Student: The target is a ferrous iron transporter FeoA-like domain-containing protein: MIKTLDNLKQGENGVISAFKGKGEVRKHLMEMGLVRGSDIKVERVAPLGDPIEVKIKGYSLSLRKEDAKKIEIEIA

The starting binder is an antibody Fv: VH: QVQLVQSGAEVKKPGASVKVSCKASGYTFTGHIIHWVRQAPGQGLEWIGWIKPASGLTYYNQKFKNRVTMTRDTSTSTAYMELSRLRSEDTAVYYCAREVLIPPVYSYALDIWGQGTTLTVSS VL: DIQMTQSPSSLSASVGDRVTITCKASQSIGDDDNSDLNWYQQKPGKAPKLLIYAASNLESGVPSRFSGSGSGTDFTLTISPVQAEDFATYYCQQNYGSPYTFGAGTKLELK

Where do they meet?

Tutor: Heavy and light chain residues surround Arg36, in a target loop. CDR-H3 also lies against the helix bearing Arg26, Met30 and Glu31, CDR-H2 covers strand residues Val15 and Gly37, and CDR-L1 approaches Lys22. Binder residues carry H: or L: for their chain, target residues have no prefix, and numbering is sequential along each chain. All structures and binding effects here are computed predictions, not laboratory measurements. Each step is compared with the template, the best design so far.

Student: Do phenylalanine in place of H:Leu101 and leucine in place of L:Gly97 make the binder stickier?

Tutor: No, it is predicted to be less sticky, so the template stays. H:Leu101 in CDR-H3 rests against hydrophobic Met30 and Val35, while L:Gly97 in CDR-L3 has no stable contact. The variant cannot be placed reliably. A rigid ring may fit that patch poorly, though this step alone cannot separate the substitutions.

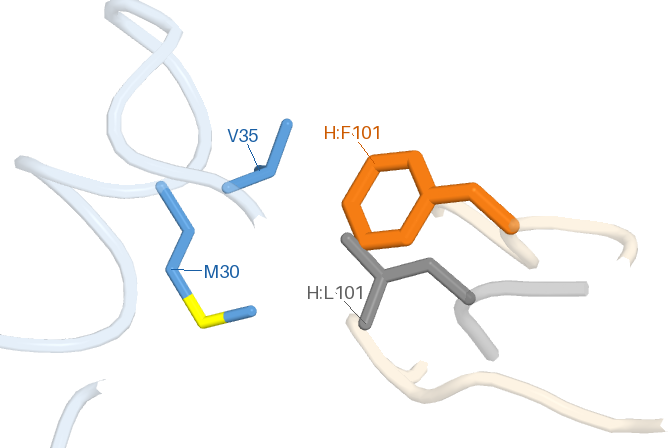
Phenylalanine in place of H:Leu101 near Met30 and Val35, with the old side chain gray, the new one orange and target residues blue. Dashes in these pictures mark polar contacts in a single prediction; the description keeps to bonds found in a majority of the models.

Student: What's the likely effect of phenylalanine in place of H:His35, again with leucine in place of L:Gly97?

Tutor: Likely no real change, and neither is kept. Either side chain at this CDR-H1 position only grazes Arg36, and L:Leu97 just reaches Glu72. Since that leucine is tolerated here, H:Phe101 becomes the likelier cause of the previous loss.

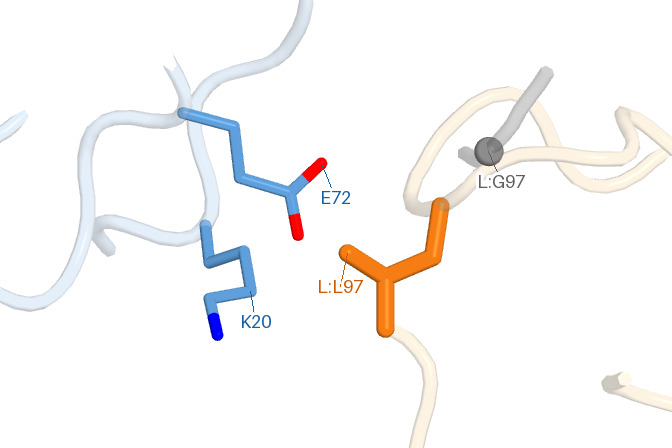
Leucine in place of L:Gly97, with target Lys20 and Glu72.

Student: Are tyrosine in place of H:Glu99 and phenylalanine in place of H:Tyr108 likely to make it stickier?

Tutor: No, likely less sticky. In the template's CDR-H3, H:Glu99 forms a salt bridge with Arg36, and H:Tyr108 hydrogen-bonds to that arginine's backbone. The variant has no dependable pose, plausibly because both the negative charge and the H:Tyr108 hydroxyl are gone.

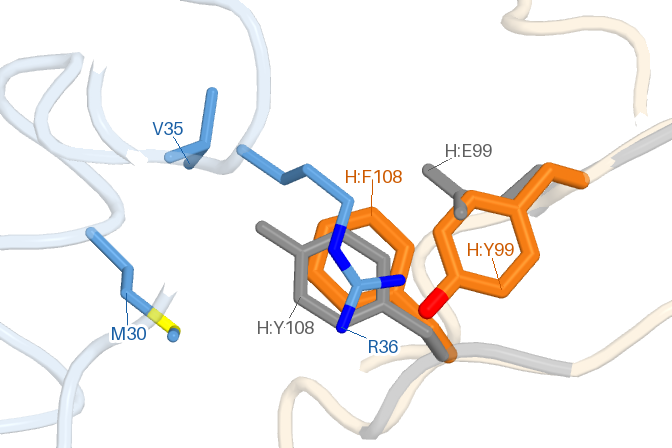
Tyrosine in place of H:Glu99 and phenylalanine in place of H:Tyr108, overlaid on the template's pose beside Met30, Val35 and Arg36.

Student: Would aspartate in place of H:Val105 and glutamate in place of L:Asp33 disrupt binding?

Tutor: No, predicted binding looks undisturbed, and the template stands. H:Asp105 skims Arg26 as the valine does, and the longer L:Glu33 just brushes Lys22. Both acids suit these positive neighbours in principle, but they seem too peripheral to matter.

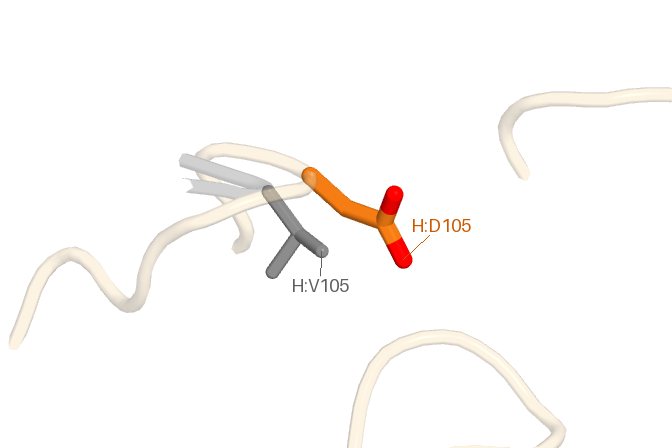
Aspartate in place of H:Val105, with no target residue close enough to draw.

Student: Do alanine in place of H:Trp50 and aspartate in place of L:Tyr96 improve binding, or are they a liability?

Tutor: They're a predicted liability. H:Trp50 in CDR-H2 covers Arg36 and Gly37, and L:Tyr96 in CDR-L3 leans on Lys20. No trustworthy pose emerges. Small side chains presumably cannot replace the broad packing surfaces of those rings.

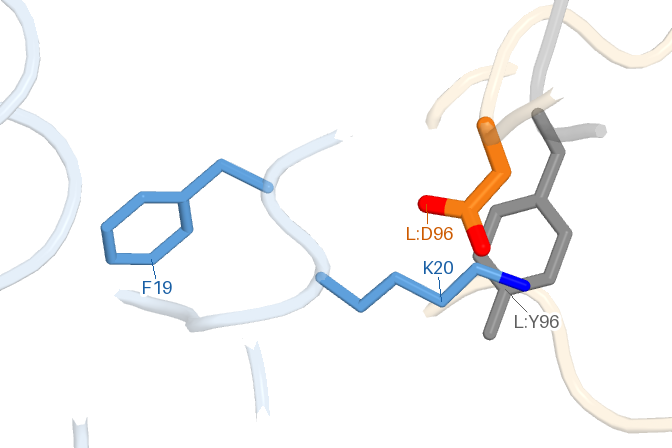
Aspartate in place of L:Tyr96, with target Phe19 and Lys20.

Student: How would you describe the impact of aspartates in place of H:Ser107 and H:Tyr108?

Tutor: Negative, most likely. H:Ser107 hardly meets Arg26, but H:Tyr108 both packs against Arg36 and bonds to its backbone. The variant's placement is uncertain. My inference is that extra negative charge near arginines cannot make up for a well-seated tyrosine.

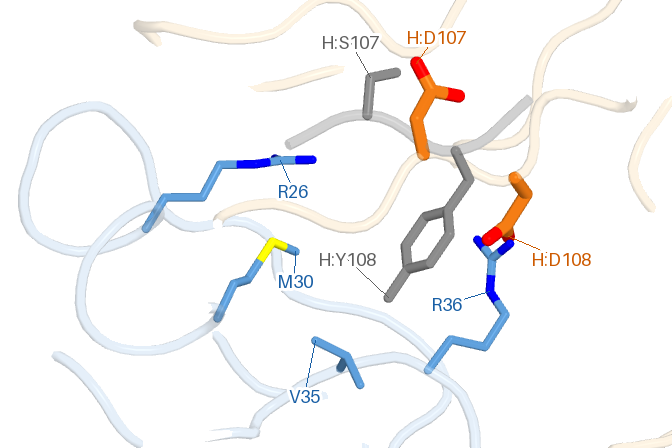
Aspartates in place of H:Ser107 and H:Tyr108, overlaid on the template's pose beside Arg26, Met30, Val35 and Arg36.

Student: Do leucines in place of H:Ile33 and L:Ile29 make the binder stickier?

Tutor: Yes, it is predicted to be stickier, and this becomes the template. H:Leu33 in CDR-H1 keeps the packing against Arg36, while L:Leu29 in CDR-L1 now grazes Lys22. Elsewhere, L:Tyr100 gains a hydrogen bond to the Ser17 backbone. Moving a side-chain branch may let the loops settle better, but neither leucine can be credited alone.

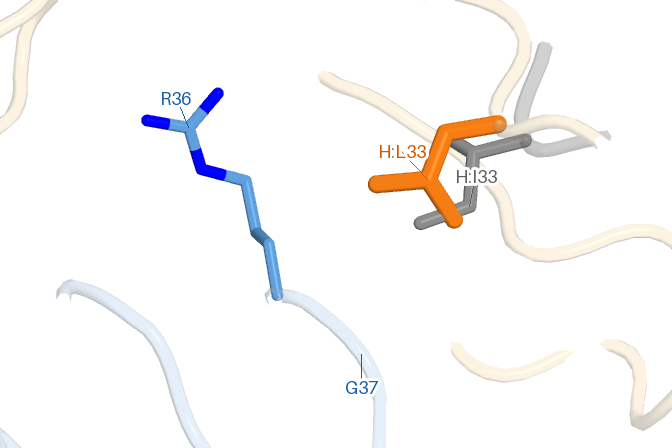
Leucine in place of H:Ile33, with target Arg36 and Gly37.

Student: What's the likely effect of phenylalanine in place of H:Lys52, with isoleucine back in place of L:Leu29?

Tutor: Likely a large loss in binding. H:Lys52 in CDR-H2 hydrogen-bonds to the Gly37 backbone, which a phenylalanine side chain cannot do. The variant finds no convincing pose, and undoing L:Leu29 may contribute too.

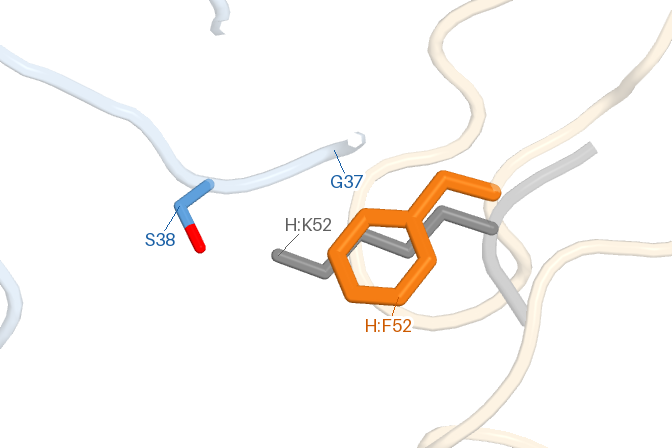
Phenylalanine in place of H:Lys52, with target Gly37 and Ser38.

Student: Are tyrosine in place of H:Trp50 and threonine in place of H:Ser107 likely to make it stickier?

Tutor: No, likely less sticky. H:Tyr50 still meets Arg36 but loses Gly37, suggesting that the larger tryptophan spans this surface better. H:Thr107 gives up a faint contact with Arg26, and neighbouring H:Tyr106 comes off Met30, so either substitution could be responsible.

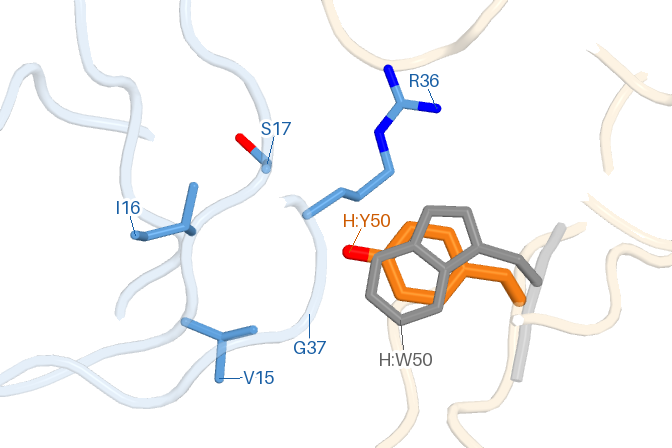
Tyrosine in place of H:Trp50, with target Val15, Ser17, Arg36 and Gly37.

Student: Would serine in place of H:Lys52 and aspartate in place of H:Tyr106 disrupt binding?

Tutor: Yes, predicted binding is severely disrupted. H:Tyr106 in CDR-H3 lies along Lys27, Met30 and Glu31, hydrogen-bonding to that glutamate. Without a reliable pose I can only infer that aspartate sacrifices packing and repels Glu31, while serine may be too short to reach Gly37.

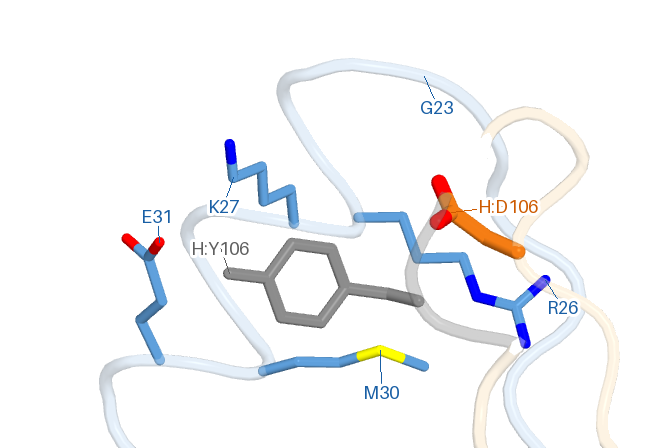
Aspartate in place of H:Tyr106, with target Arg26, Lys27, Met30 and Glu31.

Student: Do threonine in place of L:Asn34 and tryptophan in place of L:Tyr100 improve binding, or are they a liability?

Tutor: Together they're a major predicted liability. L:Asn34 sits at the fringe of Lys22 and Arg26, whereas L:Tyr100 in CDR-L3 hydrogen-bonds to Arg36 and the Ser17 backbone. The variant's pose is unresolved. Lost bonds or an altered CDR-L1 shape could each explain it.

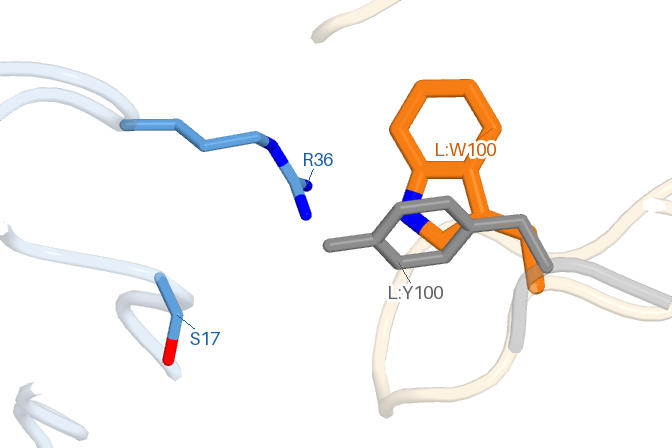
Tryptophan in place of L:Tyr100, with target Ser17 and Arg36.

Student: How would you describe the impact of asparagine in place of L:Asp32 and glycine in place of L:Asp36?

Tutor: Negligible, most likely, so neither is kept. Position L:32 makes no lasting contact either way. Glycine removes the salt bridges from L:Asp36 to Lys22 and Arg26, but other contacts may compensate: L:Asp31 pairs with Lys22, H:Lys52 pairs with Asp39, and the H:Val105 backbone bonds to Arg26.

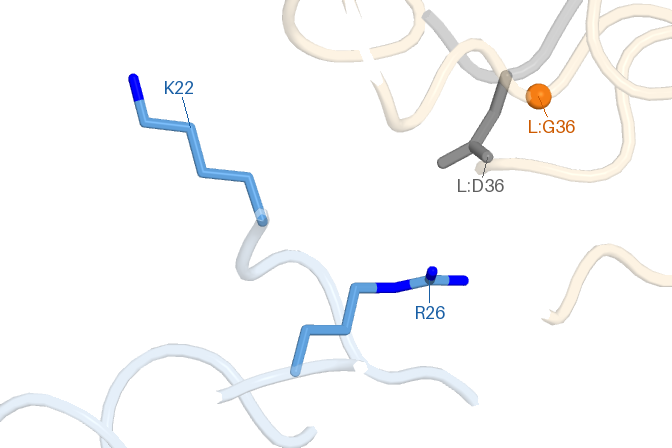
Glycine in place of L:Asp36, with target Lys22 and Arg26.

Student: Do tyrosine in place of H:Leu101 and aspartate in place of L:Gly30 make the binder stickier?

Tutor: No, it is predicted to be far less sticky, with no credible pose. Once more a ring replaces the leucine against Met30 and Val35, which hints at crowding. L:Gly30 only brushes Lys22, but CDR-L1 may need its flexibility.

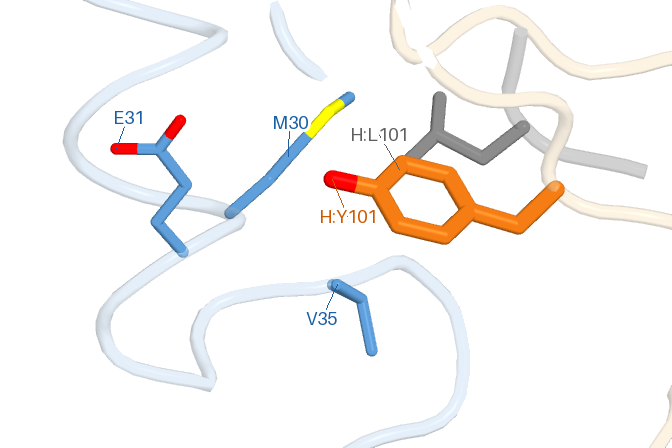
Tyrosine in place of H:Leu101, with target Met30, Glu31 and Val35.

Student: What's the likely effect of tryptophan in place of H:Tyr106 and glutamate in place of L:Gly30?

Tutor: Likely a steep loss in binding. Tryptophan is bulkier and lacks the hydroxyl that tyrosine can offer Glu31. However, the variant cannot be positioned with confidence, and it again replaces L:Gly30 with an acid, so the cause remains open.

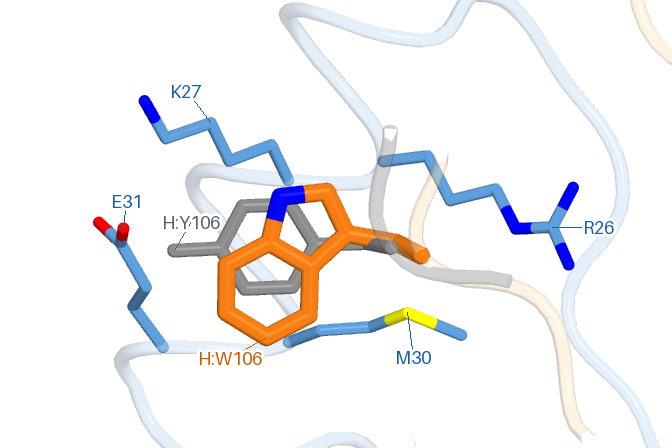
Tryptophan in place of H:Tyr106, with target Arg26, Lys27, Met30 and Glu31.

Student: Are lysine in place of H:Pro103 and alanine in place of L:Pro99 likely to make it stickier?

Tutor: Yes, likely much stickier, and both enter the template. Neither position holds a target contact before or after, but the pose shifts. H:Leu33 gains Gly37, and H:Trp50 and H:Lys52 reach Val15. Meanwhile H:Trp50 leaves Arg36, H:Leu101 leaves Met30, and the H:Tyr106 backbone loses its bond to Arg26. These trades don't clearly explain the gain. Removing rigid prolines may let CDR-H3 or CDR-L3 adopt a better shape.

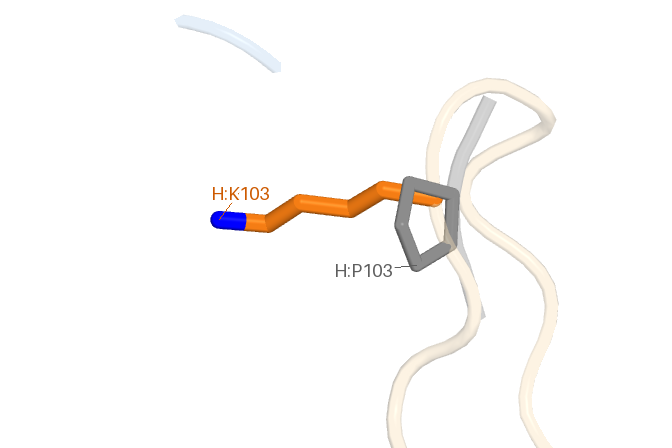
Lysine in place of H:Pro103, with the earlier binder overlaid on the variant's pose and no target residue close enough to draw.

Student: Would phenylalanine in place of H:Tyr59 and aspartate in place of H:Tyr106 disrupt binding?

Tutor: Yes, modelled binding is badly disrupted. H:Phe59 in CDR-H2 keeps the contacts with Ile2 and Glu74. H:Asp106 still touches Met30 but brings its negative charge close to Glu31, and H:Trp50 and H:Lys52 slip off Val15. Repulsion is the likelier culprit, consistent with the earlier aspartate here.

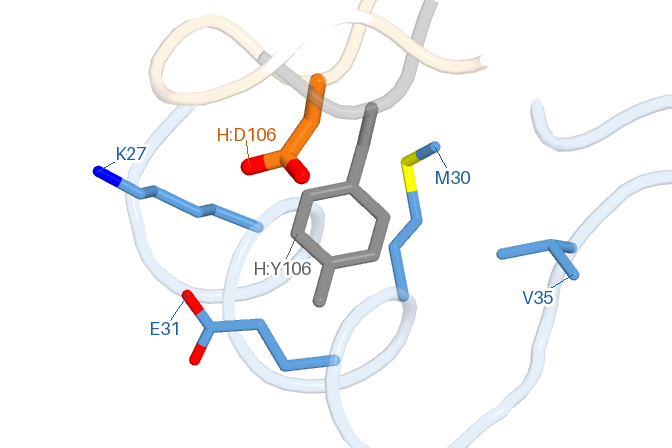
Aspartate in place of H:Tyr106, with target Lys27, Met30, Glu31 and Val35.

Student: Do asparagine in place of H:Lys52 and tryptophan in place of L:Tyr100 improve binding, or are they a liability?

Tutor: They improve predicted binding, and both join the template. H:Asn52 gives up Val15 and the Asp39 salt bridge but preserves the Gly37 backbone bond. L:Trp100 lies against Arg36 without tyrosine's hydrogen bond. H:Trp50 regains Arg36 and Gly37, and H:Leu57 moves from Glu74 to Asp39, which may outweigh lost packing on Val35. The earlier loss with L:Trp100 may therefore reflect its partner substitution or that older template.

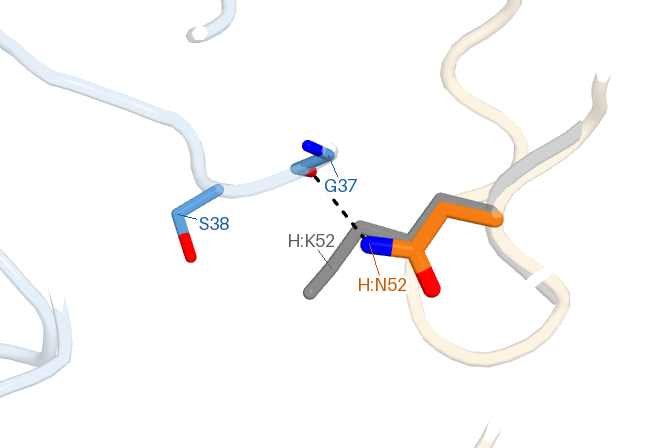
Asparagine in place of H:Lys52 near Gly37 and Ser38, with the earlier binder overlaid on the variant's pose.

Student: How would you describe the impact of aspartate in place of L:Gly30 and tryptophan in place of L:Asp36?

Tutor: Strongly negative, most likely. L:Trp36 rests on Arg26 but forfeits the salt bridges to it and Lys22, while L:Asp30 finds no partner. Despite some new contacts elsewhere, Arg36 loses H:Trp50 and its bond to the L:Asn95 backbone. Since glycine is tolerated at L:36 in an earlier step, added bulk or the loss of L:Gly30 seems a better explanation than the missing charge alone.

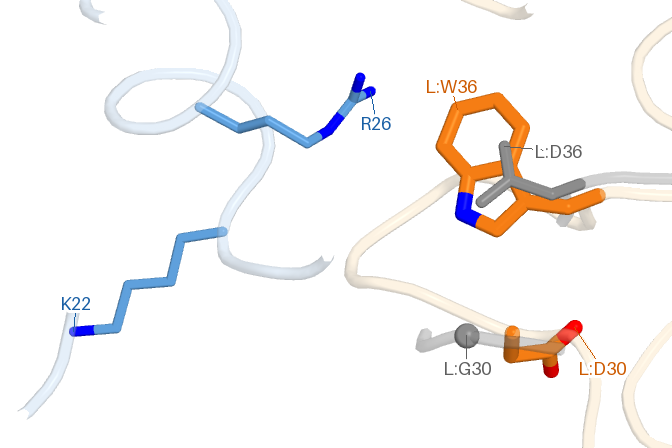
Aspartate in place of L:Gly30 and tryptophan in place of L:Asp36, with target Lys22 and Arg26.

Student: Which design comes out best overall?

Tutor: The one carrying H:Leu33, H:Asn52, H:Lys103, L:Leu29, L:Ala99 and L:Trp100. It has a confidently modelled interface and is predicted to bind far better than the start: VH: QVQLVQSGAEVKKPGASVKVSCKASGYTFTGHLIHWVRQAPGQGLEWIGWINPASGLTYYNQKFKNRVTMTRDTSTSTAYMELSRLRSEDTAVYYCAREVLIKPVYSYALDIWGQGTTLTVSS VL: DIQMTQSPSSLSASVGDRVTITCKASQSLGDDDNSDLNWYQQKPGKAPKLLIYAASNLESGVPSRFSGSGSGTDFTLTISPVQAEDFATYYCQQNYGSAWTFGAGTKLELK

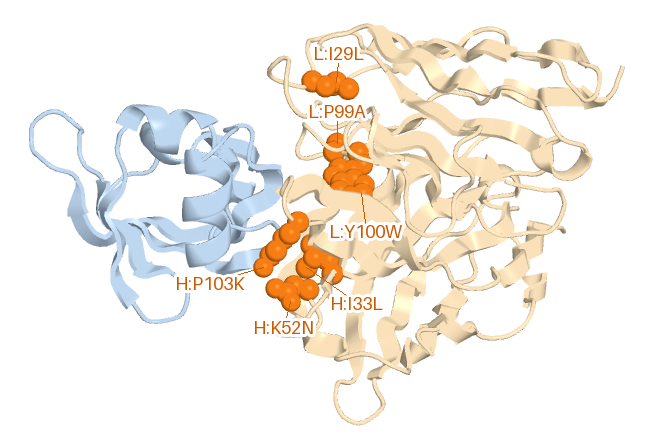
The whole final complex, with the target pale blue, the binder pale orange and side chains that differ from the start as orange spheres.

Student: What does this target want from a binder?

Tutor: The predictions favor enclosing Arg36, with an acid at H:99, leucine at H:33, tryptophan at H:50, tyrosine at H:108 and an aromatic ring at L:100. At H:52 they favor a hydrogen-bond donor that reaches the Gly37 backbone, as asparagine and lysine do. Against the helix they prefer leucine at H:101 and tyrosine at H:106. Aspartate at L:36 complements Lys22 and Arg26, though it appears dispensable. They also favor replacing the prolines at H:103 and L:99 together, so loop residues outside the contact surface deserve attention.

They disfavor an acid at H:106 beside Glu31, rings at H:52, H:101 or L:36, smaller side chains at H:50 or H:108, and acids in place of L:Gly30. Because the substitutions all come in pairs, each single-position preference remains an inference.